The target is ALG13, a subunit of UDP-N-acetylglucosamine transferase, from Coccoidea.

Target sequence: MSFEKVFVTVGTTQFDKLVSTILNGETLKVLKQKQCRQLAIQIGRGEFEPKIDDDQISLTFFRLKDSIENDIEDADLVISHAGAGTCLDVLEKKKPLITVINDDLMHNHQTELADKLSEDRYCVSCTCSTLADAIQTINPAKLNPFTNNNDQKCASLIEKFIFYEKVS

Starting binder: GNDLDEFIFFYQLKRSLKRLIRKVERQSSKDKKKWGKTIIEILRKFKSNIPEVLSKYLSPKALKELFEFVDRMEKRYLQ

Predicted starting complex, target first:
């Protein structure tokens, strides 16, 4: 199992602990064992600017973009904060997903979705302390395919709201 | 439905509305005041239909969050 291109994102949030954890020696070792060659990191509003001295892995980072769709599309593995929108964007593109829960925070709405997605085996959920193990053990073939796409239904409902008067 | 299906539908509905708004912006490329008015009208019509149509798909909490989301979008085009 190899993940040549890995995309790490914290969305528009600040999660410097994830950014620093992906770059620690243990995690980099596992990434190299998975044949990672390109590591792209969206640091959002974080202050920790990633830097590595490594000849095998090419590191890039950015803070914010209008869209990360291409970064997700190009990736072989996505590692994300537990943001609901990002998780769904990744799963809809059929990419293996590891979600990282910020265990410094008590209960938030976005961790609830990540937990449910992991319970249903759409992705792997972990913390920063278990991230290296999650990368080492994730098996995309054992994940359930994500098929819950309501784009057609939602577009039809919105069209009905906007272009048709209420009948009553 | 279960909580996961509701949350997925809620996200996808917001995304579909954003896509429509972007499509209107692209089609009216040179007249910002005209497409701004059109977008405001679309958002207001969407808001007025939230309680009647979406209550069978979304919980009261999700309906409130959706209304607030659409309200924030509208305010961007009023400025």
């Amino acid at each position: 199992m190899s993940f040549e291109k890995v995309f790490v994102t914290v969305g528009t949030t600040q999660f410097d602990k994830l950014v620093s954890t992906i770059l620690n020696g243990e995690t980099l070792k596992v990434l190299k064992q998975k044949q990672c060659r390109q590591l792209a990191i969206q640091i959002g509003r974080g202050e920790f600017e990633p830097k590595i001295d490594d000849d095998q892995i090419s590191l890039t980072f950015f803070r914010l973009k209008d869209s990360i769709e291409n970064d997700i599309e190009d990736a072989d593995l996505v590692i994300s904060h537990a943001g609901a929108g990002t998780c769904l964007d990744v799963l809809e593109k059929k990419k293996p997903l590891i979600t990282v829960i910020n265990d410094d925070l008590m209960h938030n709405h976005q961790t609830e979705l990540a937990d449910k997605l992991s319970e249903d085996r759409y992705c792997v959920s972990c913390t920063c302390s278990t991230l290296a193990d999650a990368i080492q053990t994730i098996n995309p073939a054992k994940l359930n395919p994500f098929t819950n796409n309501n784009d057609q239904k939602c577009a039809s409902l919105i069209e009905k709201f906007i272009f048709y008067e209420k009948v009553s | 439905g279960n909580d996961l299906d509701e949350f997925i539908f809620f996200y996808q509905l917001k995304r579909s509305l954003k896509r429509l708004i972007r499509k209107v912006e692209r089609q009216s490329s040179k007249d910002k005041k005209k497409w701004g008015k059109t977008i405001i009208e679309i958002l207001r019509k969407f808001k007025s239909n939230i309680p009647e149509v979406l209550s069978k798909y979304l919980s009261p909490k999700a309906l409130k969050e959706l209304f607030e989301f659409v309200d924030r979008m509208e305010k961007r085009y009023l400025q």

Every structure here is modelled, and every change in binding is a computer's prediction, not a laboratory measurement.

Does changing Leu20 to Phe, Ile50 to Ser and Val53 to Thr strengthen the binding of the binder to the target? In the starting binder, our first template, Leu20 on helix 1 only grazes the target's Ile158 and Ile162. On helix 2, Ile50 has no steady contact, while Val53 rests against the target's Phe161.

Yes, this mutant is predicted to bind more strongly, and it becomes the template. Phe20 now presses on the target's Ile158, Ile162 and Phe163, while Ser50 and Thr53 both touch Phe161. The larger ring at 20 probably helps by covering more greasy surface, but the three swaps are not tested apart.

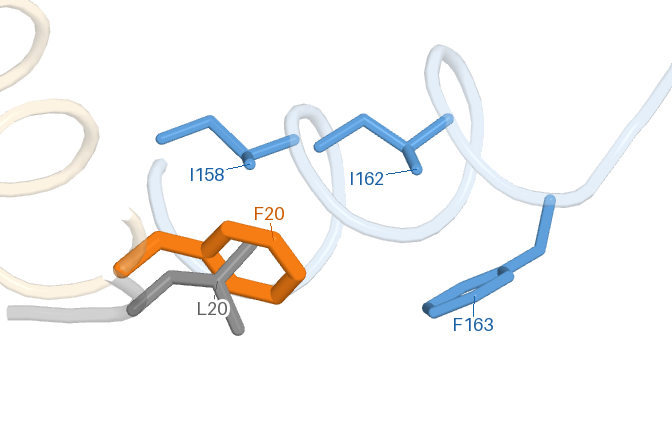
Leu20 to Phe, with the old side chain in gray, the new one in orange and the target's Ile158, Ile162 and Phe163 in blue. Each close-up shows one of several predicted models, with close polar atoms joined by dashes; the discussion ignores those that don't recur across predictions.

Sort Gln12 to Thr into one of three bins: stronger binder, weaker binder, or no change. Gln12, on helix 1, hydrogen-bonds to the target's Glu92 and Asn150 and to the backbone of Asn148 and Asn150.

Stronger binder, by prediction, so Thr12 joins the template. It keeps just one hydrogen bond, to the target's Asn148, and sits against Asn150, Asp151 and Cys154. Elsewhere, the binder's Asp5 loses its own bond to Asn148. Perhaps a small side chain with both a hydroxyl and a methyl suits this mixed patch better than a long polar one.

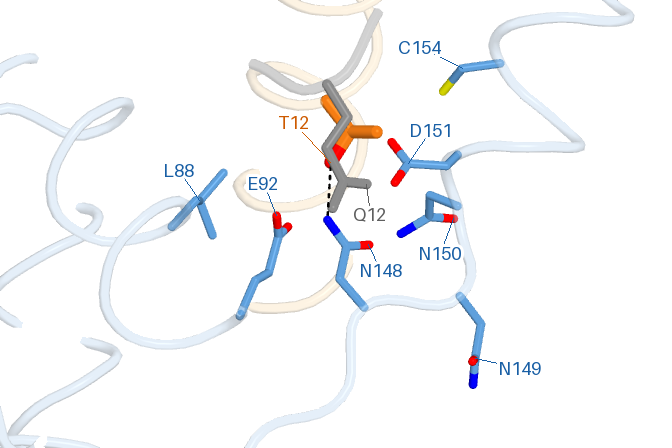
Gln12 to Thr, with the target's Leu88, Glu92, Asn148, Asn149, Asn150, Asp151 and Cys154.

Please excuse the basic question, but what do Ser16 to Glu, Lys45 to Tyr and Ser50 to Val, made together, do to affinity for the target? Ser16, on helix 1, rests on the target's Cys154. On helix 2, Lys45 lies along Ile162 and Ser50 touches Phe161.

They reduce it, by a large predicted margin, and the template stays as it was. Glu16 still touches Cys154 but comes close to the target's Asp151, and two negative charges repel, a likely part of the trouble. Tyr45 reaches Phe161, Tyr164 and Glu165, and Val50 stays on Phe161, yet the binder's Asn49 loses its hydrogen bond to the backbone of Phe161. The shares of blame can't be separated.

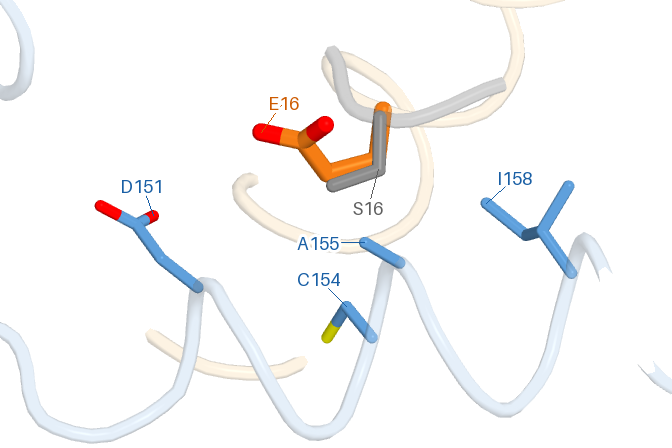
Ser16 to Glu, with the target's Asp151, Cys154, Ala155 and Ile158.

Does Ser16 to Gln improve binding to the target? This swap is made alone, in the template where Ser16 rests on the target's Cys154.

No, it's predicted to be roughly neutral, and Ser16 stays. Gln16 keeps the touch on Cys154 and adds a hydrogen bond to the target's Asp151. Being uncharged, it can sit near that acid without repulsion, though the extra bond brings no clear gain.

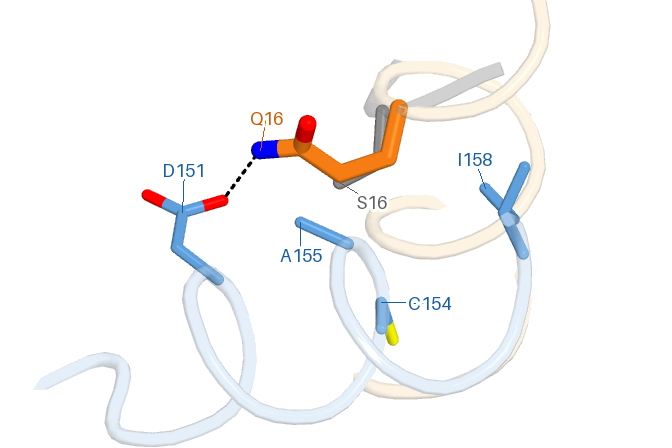
Ser16 to Gln, with the target's Asp151, Cys154, Ala155 and Ile158.

Does Leu54 to Phe strengthen the binding of the binder to the target? Leu54, on helix 2, packs against the target's Phe161.

No, binding is predicted to get weaker, and the template keeps Leu54. Phe54 holds on to Phe161 and even adds Leu157, but the binder's Asn49 loses its hydrogen bond to the backbone of Phe161, and Leu4 loses Tyr122. The bulkier ring may disturb its neighbors more than its own contacts repay.

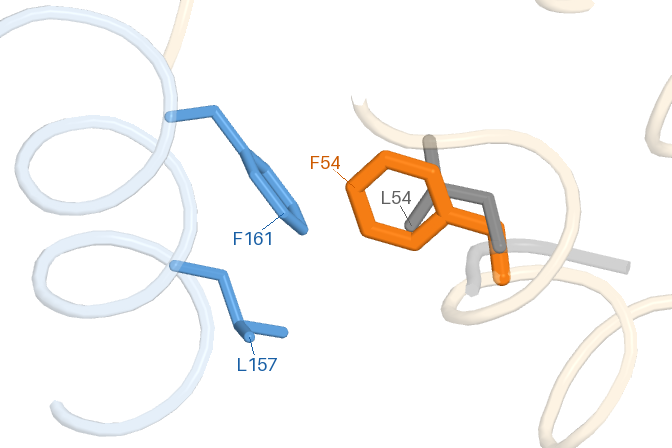
Leu54 to Phe, with the target's Leu157 and Phe161.

Sort Ile8 to Leu into one of three bins: stronger binder, weaker binder, or no change. Ile8, on helix 1, sits against the target's Phe146.

No change, says the prediction, and Ile8 remains. Leu8 meets the same Phe146, while the binder's Leu4 lets go of Asp120 and Tyr122. The two side chains are equally greasy and equal in size, which probably explains the tie.

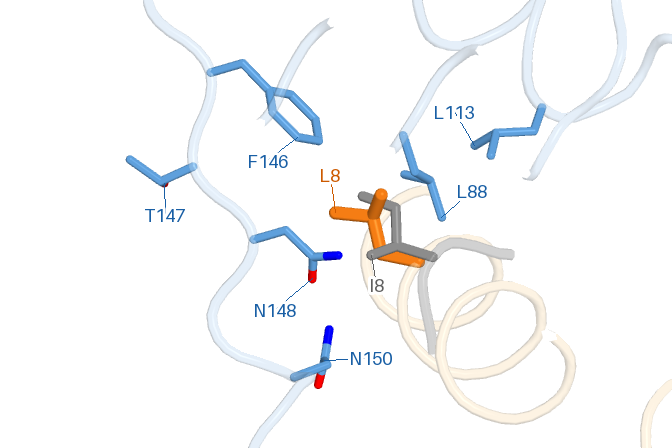
Ile8 to Leu, with the target's Leu88, Leu113, Phe146, Thr147, Asn148 and Asn150.

Please excuse the basic question, but what do Leu4 to Tyr, Phe7 to Lys and Leu17 to Trp, all on helix 1, do to affinity for the target? Leu4 packs among the target's Lys116, Leu117, Asp120 and Tyr122, Phe7 lies on Lys116, and Leu17 covers Ile158.

They reduce it, according to the prediction, and the template is unchanged. Lys7 forms a salt bridge with the target's Glu112, and Trp17 adds Ile162 to Ile158. Tyr4 gains Leu113 but gives up Asp120 and Tyr122. The new contacts evidently don't pay for the whole package, and nothing here shows which swap costs most.

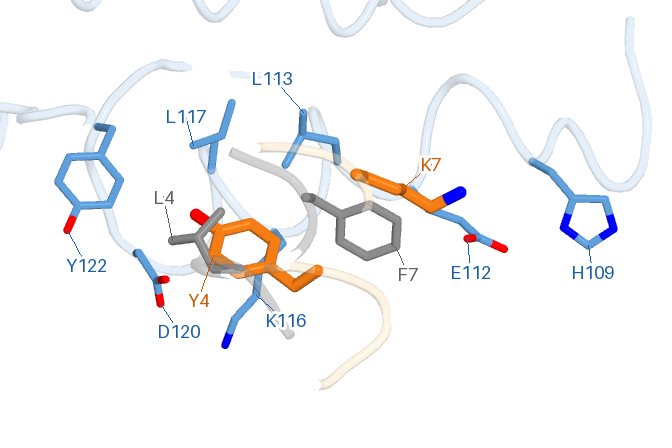
Leu4 to Tyr and Phe7 to Lys, with the target's His109, Glu112, Leu113, Lys116, Leu117, Asp120 and Tyr122.

Does Phe9 to Gln improve binding to the target? Phe9, on helix 1, packs on the target's Asn150, Lys153, Cys154 and Leu157.

No, it's predicted to be roughly neutral, so Phe9 stays. That is surprising, since Gln9 makes only faint contact with Asn150 and Cys154. The binder's Phe46 does pick up Ile158, but the contacts don't really explain why so little is lost.

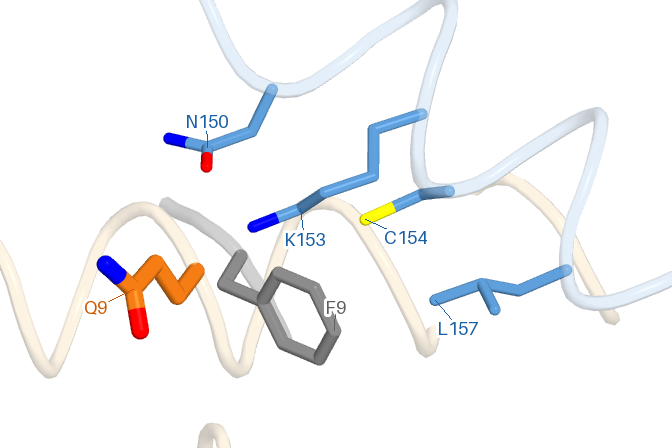
Phe9 to Gln, with the target's Asn150, Lys153, Cys154 and Leu157.

Does combining Leu4 to His, Leu54 to Tyr and Glu65 to Lys strengthen the binding of the binder to the target? Leu4 packs on the target's Lys116, Leu117, Asp120 and Tyr122, Leu54 on Phe161, and Glu65, on helix 3, on His109.

No, binding is predicted to get weaker, and the template holds. Lys65 gains a salt bridge with the target's Glu112, and Tyr54 touches Leu157 as well as Phe161. But His4 keeps only Tyr122, and the binder's Phe46 and Ser50 both leave Phe161. Lost greasy contact is a plausible cause, though the three swaps remain tangled.

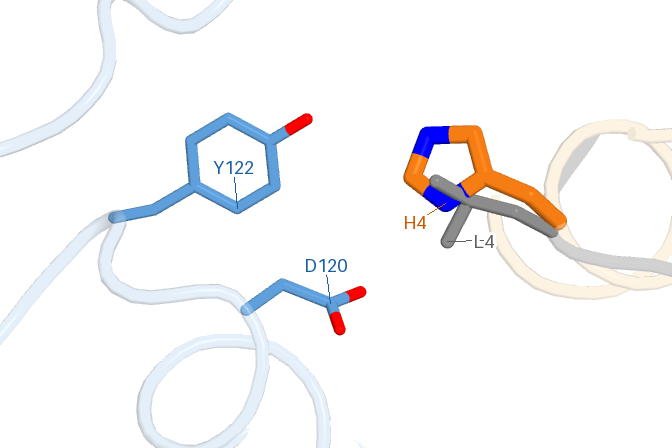
Leu4 to His, with the old binder laid onto the new pose and the target's Asp120 and Tyr122.

Sort Asn2 to Pro into one of three bins: stronger binder, weaker binder, or no change. Asn2 lies in the loop before helix 1 and has no steady contact with the target.

No change is predicted, and Asn2 stays. Pro2 doesn't reach the target either, which fits the result. The only shift is that the binder's Leu4 loses Lys116.

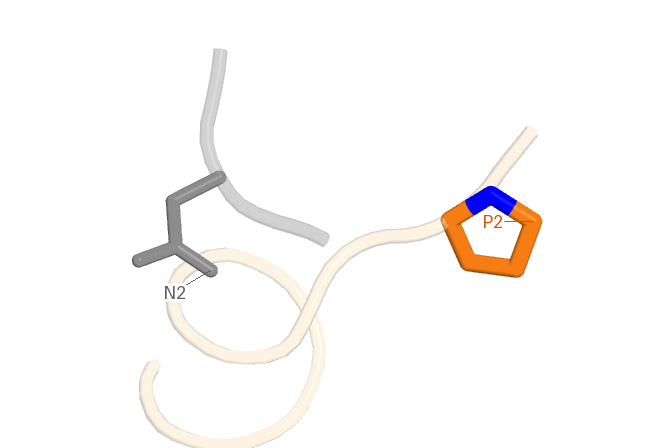
Asn2 to Pro, with the old binder laid onto the new pose and no target residue close enough to draw.

Please excuse the basic question, but what do Leu4 to Met and Leu17 to Glu together do to affinity for the target? Leu4 packs on the target's Lys116, Leu117, Asp120 and Tyr122, and Leu17 on Ile158.

They reduce it, with a large predicted drop, and the template is kept. The model can't place this mutant reliably on the target, so there are no new contacts to read. A charged Glu17 facing greasy Ile158 is a likely suspect, but Met4 came along with it.

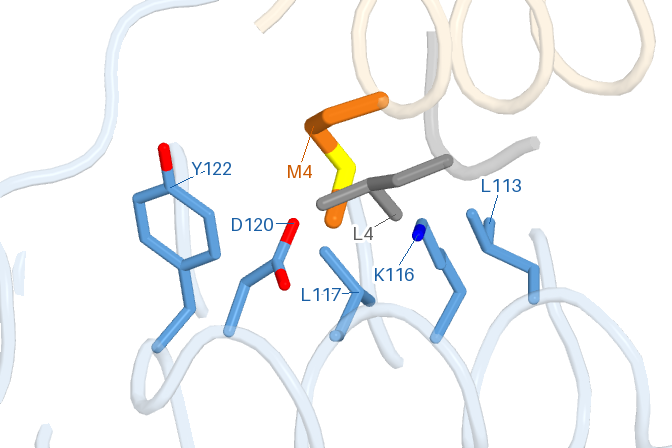
Leu4 to Met, with the target's Leu113, Lys116, Leu117, Asp120 and Tyr122.

Does a mutant with Leu13 to Tyr, Phe20 to Ile and Asn49 to Val improve binding to the target? On helix 1, Leu13 packs on the target's Cys154 and Ile158, and Phe20 on Ile158, Ile162 and Phe163. On helix 2, Asn49 hydrogen-bonds to the backbone of Phe161 and Tyr164.

No, it is predicted to make binding much worse, and the template stands. Tyr13 keeps its predecessor's contacts, but Ile20 loses Phe163, and Val49 touches Phe161 without any hydrogen bond. Val has no polar group to replace Asn's, which may matter, though the swaps can't be ranked.

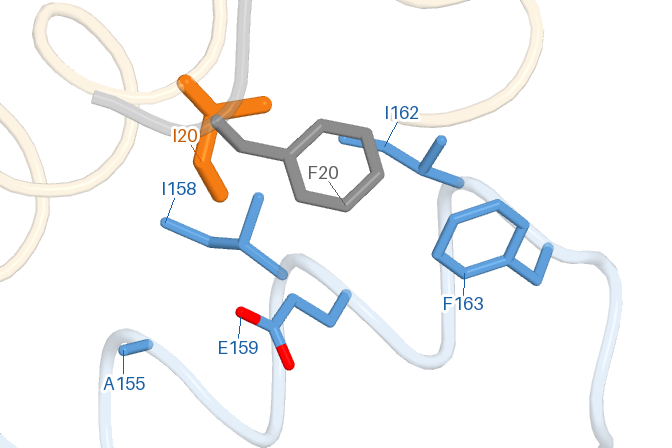
Phe20 to Ile, with the target's Ala155, Ile158, Glu159, Ile162 and Phe163.

Do Phe7 to Leu and Tyr11 to Phe strengthen the binding of the binder to the target? Both sit on helix 1. Phe7 touches the target's Lys116, and Tyr11 touches Ala84 and Leu113.

Yes, the pair is predicted to strengthen binding, and both swaps enter the template. Leu7 now meets His109, Glu112, Leu113 and Lys116, while Phe11 adds His109 and Gln110 to its old partners. Losing a hydroxyl probably suits Phe11's greasy neighbors, but the pair isn't split, so neither swap earns sole credit.

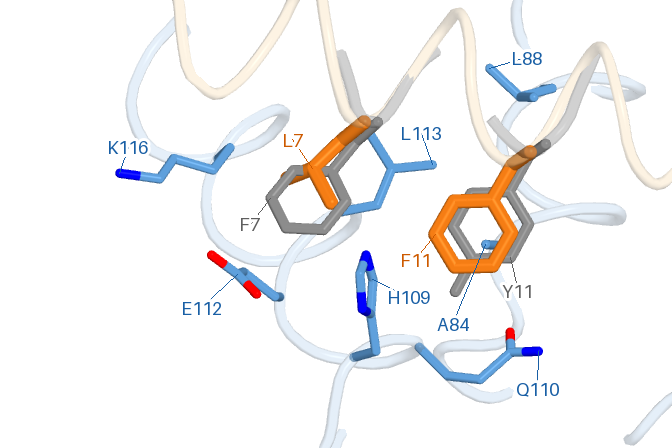
Tyr11 to Phe and Phe7 to Leu, with the target's Ala84, Leu88, His109, Gln110, Glu112, Leu113 and Lys116.

Sort Ser16 to Gln, now made in the updated template, into one of three bins: stronger binder, weaker binder, or no change. Ser16 still rests on the target's Cys154.

No change is the prediction again, and Ser16 stays. Gln16 hydrogen-bonds to the target's Asp151 and touches Cys154 and Ala155. As before, the added bond seems to bring little net benefit.

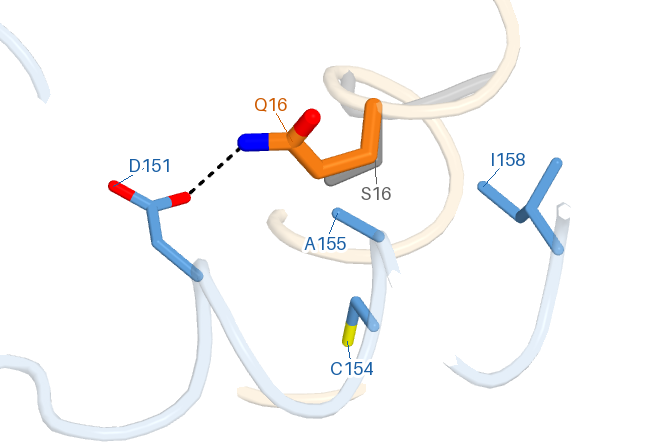
Ser16 to Gln in the updated template, with the target's Asp151, Cys154, Ala155 and Ile158.

Please excuse the basic question, but what do Ile8 to Leu and Ser16 to Gln do to affinity for the target when combined? Ile8 packs on the target's Leu88 and Phe146, and Ser16 on Cys154.

They leave it about where it was, by prediction, and the template doesn't change. Leu8 keeps Phe146 but loses Leu88, and Gln16 again bonds to Asp151. The binder's Leu4 trades Leu117 and Asp120 for Lys116 and Tyr122. These small gains and losses may simply cancel.

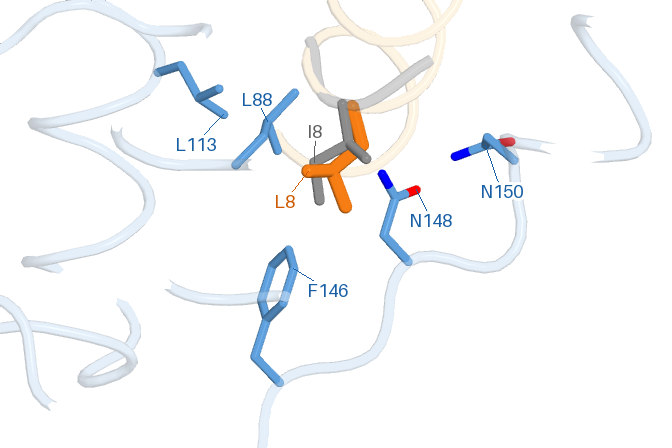
Ile8 to Leu, with the target's Leu88, Leu113, Phe146, Asn148 and Asn150.

Does pairing Ile42 to Ser with Arg76 to Lys improve binding to the target? Ile42, on helix 2, packs on the target's Ile162. Arg76, on helix 3, has no steady contact.

No, it's predicted to be roughly neutral, and neither swap is kept. Ser42 still touches Ile162, and Lys76 stays clear of the target just as Arg76 did. Ile42 is probably at the edge of the contact, where a smaller, more polar side chain costs little.

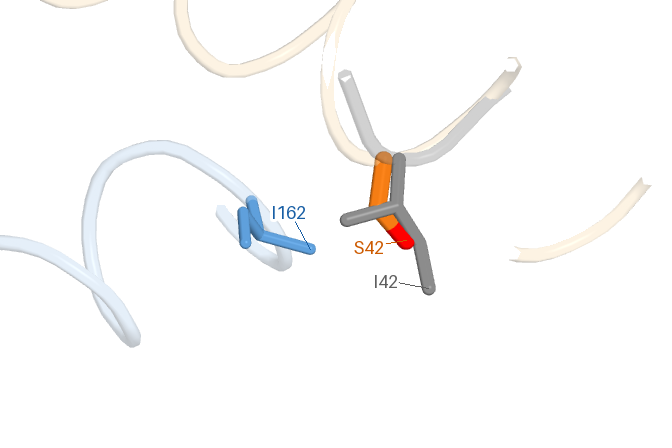
Ile42 to Ser, with the target's Ile162.

The template left standing is the best design overall, predicted to bind far better than the starting binder. It carries Phe7 to Leu, Tyr11 to Phe, Gln12 to Thr, Leu20 to Phe, Ile50 to Ser and Val53 to Thr.

Final binder: GNDLDELIFFFTLKRSLKRFIRKVERQSSKDKKKWGKTIIEILRKFKSNSPETLSKYLSPKALKELFEFVDRMEKRYLQ

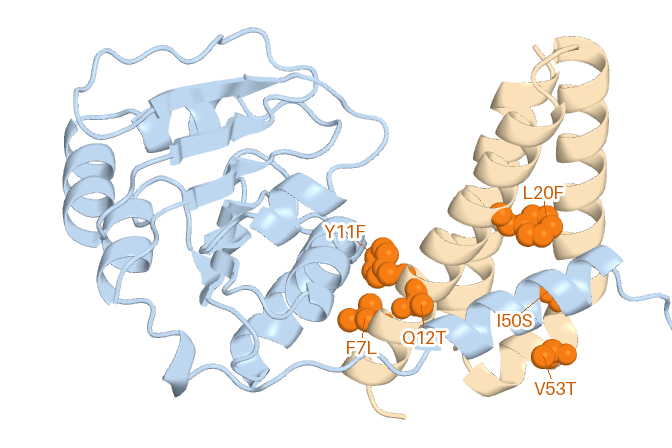
The whole final complex, with the target in pale blue, the binder in pale orange and the side chains that differ from the start as orange spheres.

So what does this target want from a binder? The predictions favor a greasy helix 1 with a few well-placed polar groups. Leu7 and Phe11 suit the patch around the target's His109 and Leu113, and Phe20 suits Ile158, Ile162 and Phe163, though all three arrived in mixed mutants. Leu4 and Leu17 look worth keeping, since every mutant that replaced them is predicted to be weaker, but always with other swaps alongside. Thr12 has the clearest support, because it was tested alone.

Near the target's Asp151, position 16 accepts Ser or Gln, while a negative charge is best avoided. Arg15 forms salt bridges with Asp89, Glu92 and Asp151 in the final model, and though never tested, it looks sensible to keep. On helix 2, Leu54 is favored over the larger Phe, and Asn49 deserves protection: each mutant that loses its bond to the backbone of Phe161 is predicted to be weaker. Positions 8 and 9 are more forgiving, as Leu8 and Gln9 each come out even, and position 42 seems to be as well. Finally, a new salt bridge is no guarantee: Lys7 and Lys65 each gain one with Glu112, yet both belong to mutants predicted to bind less well.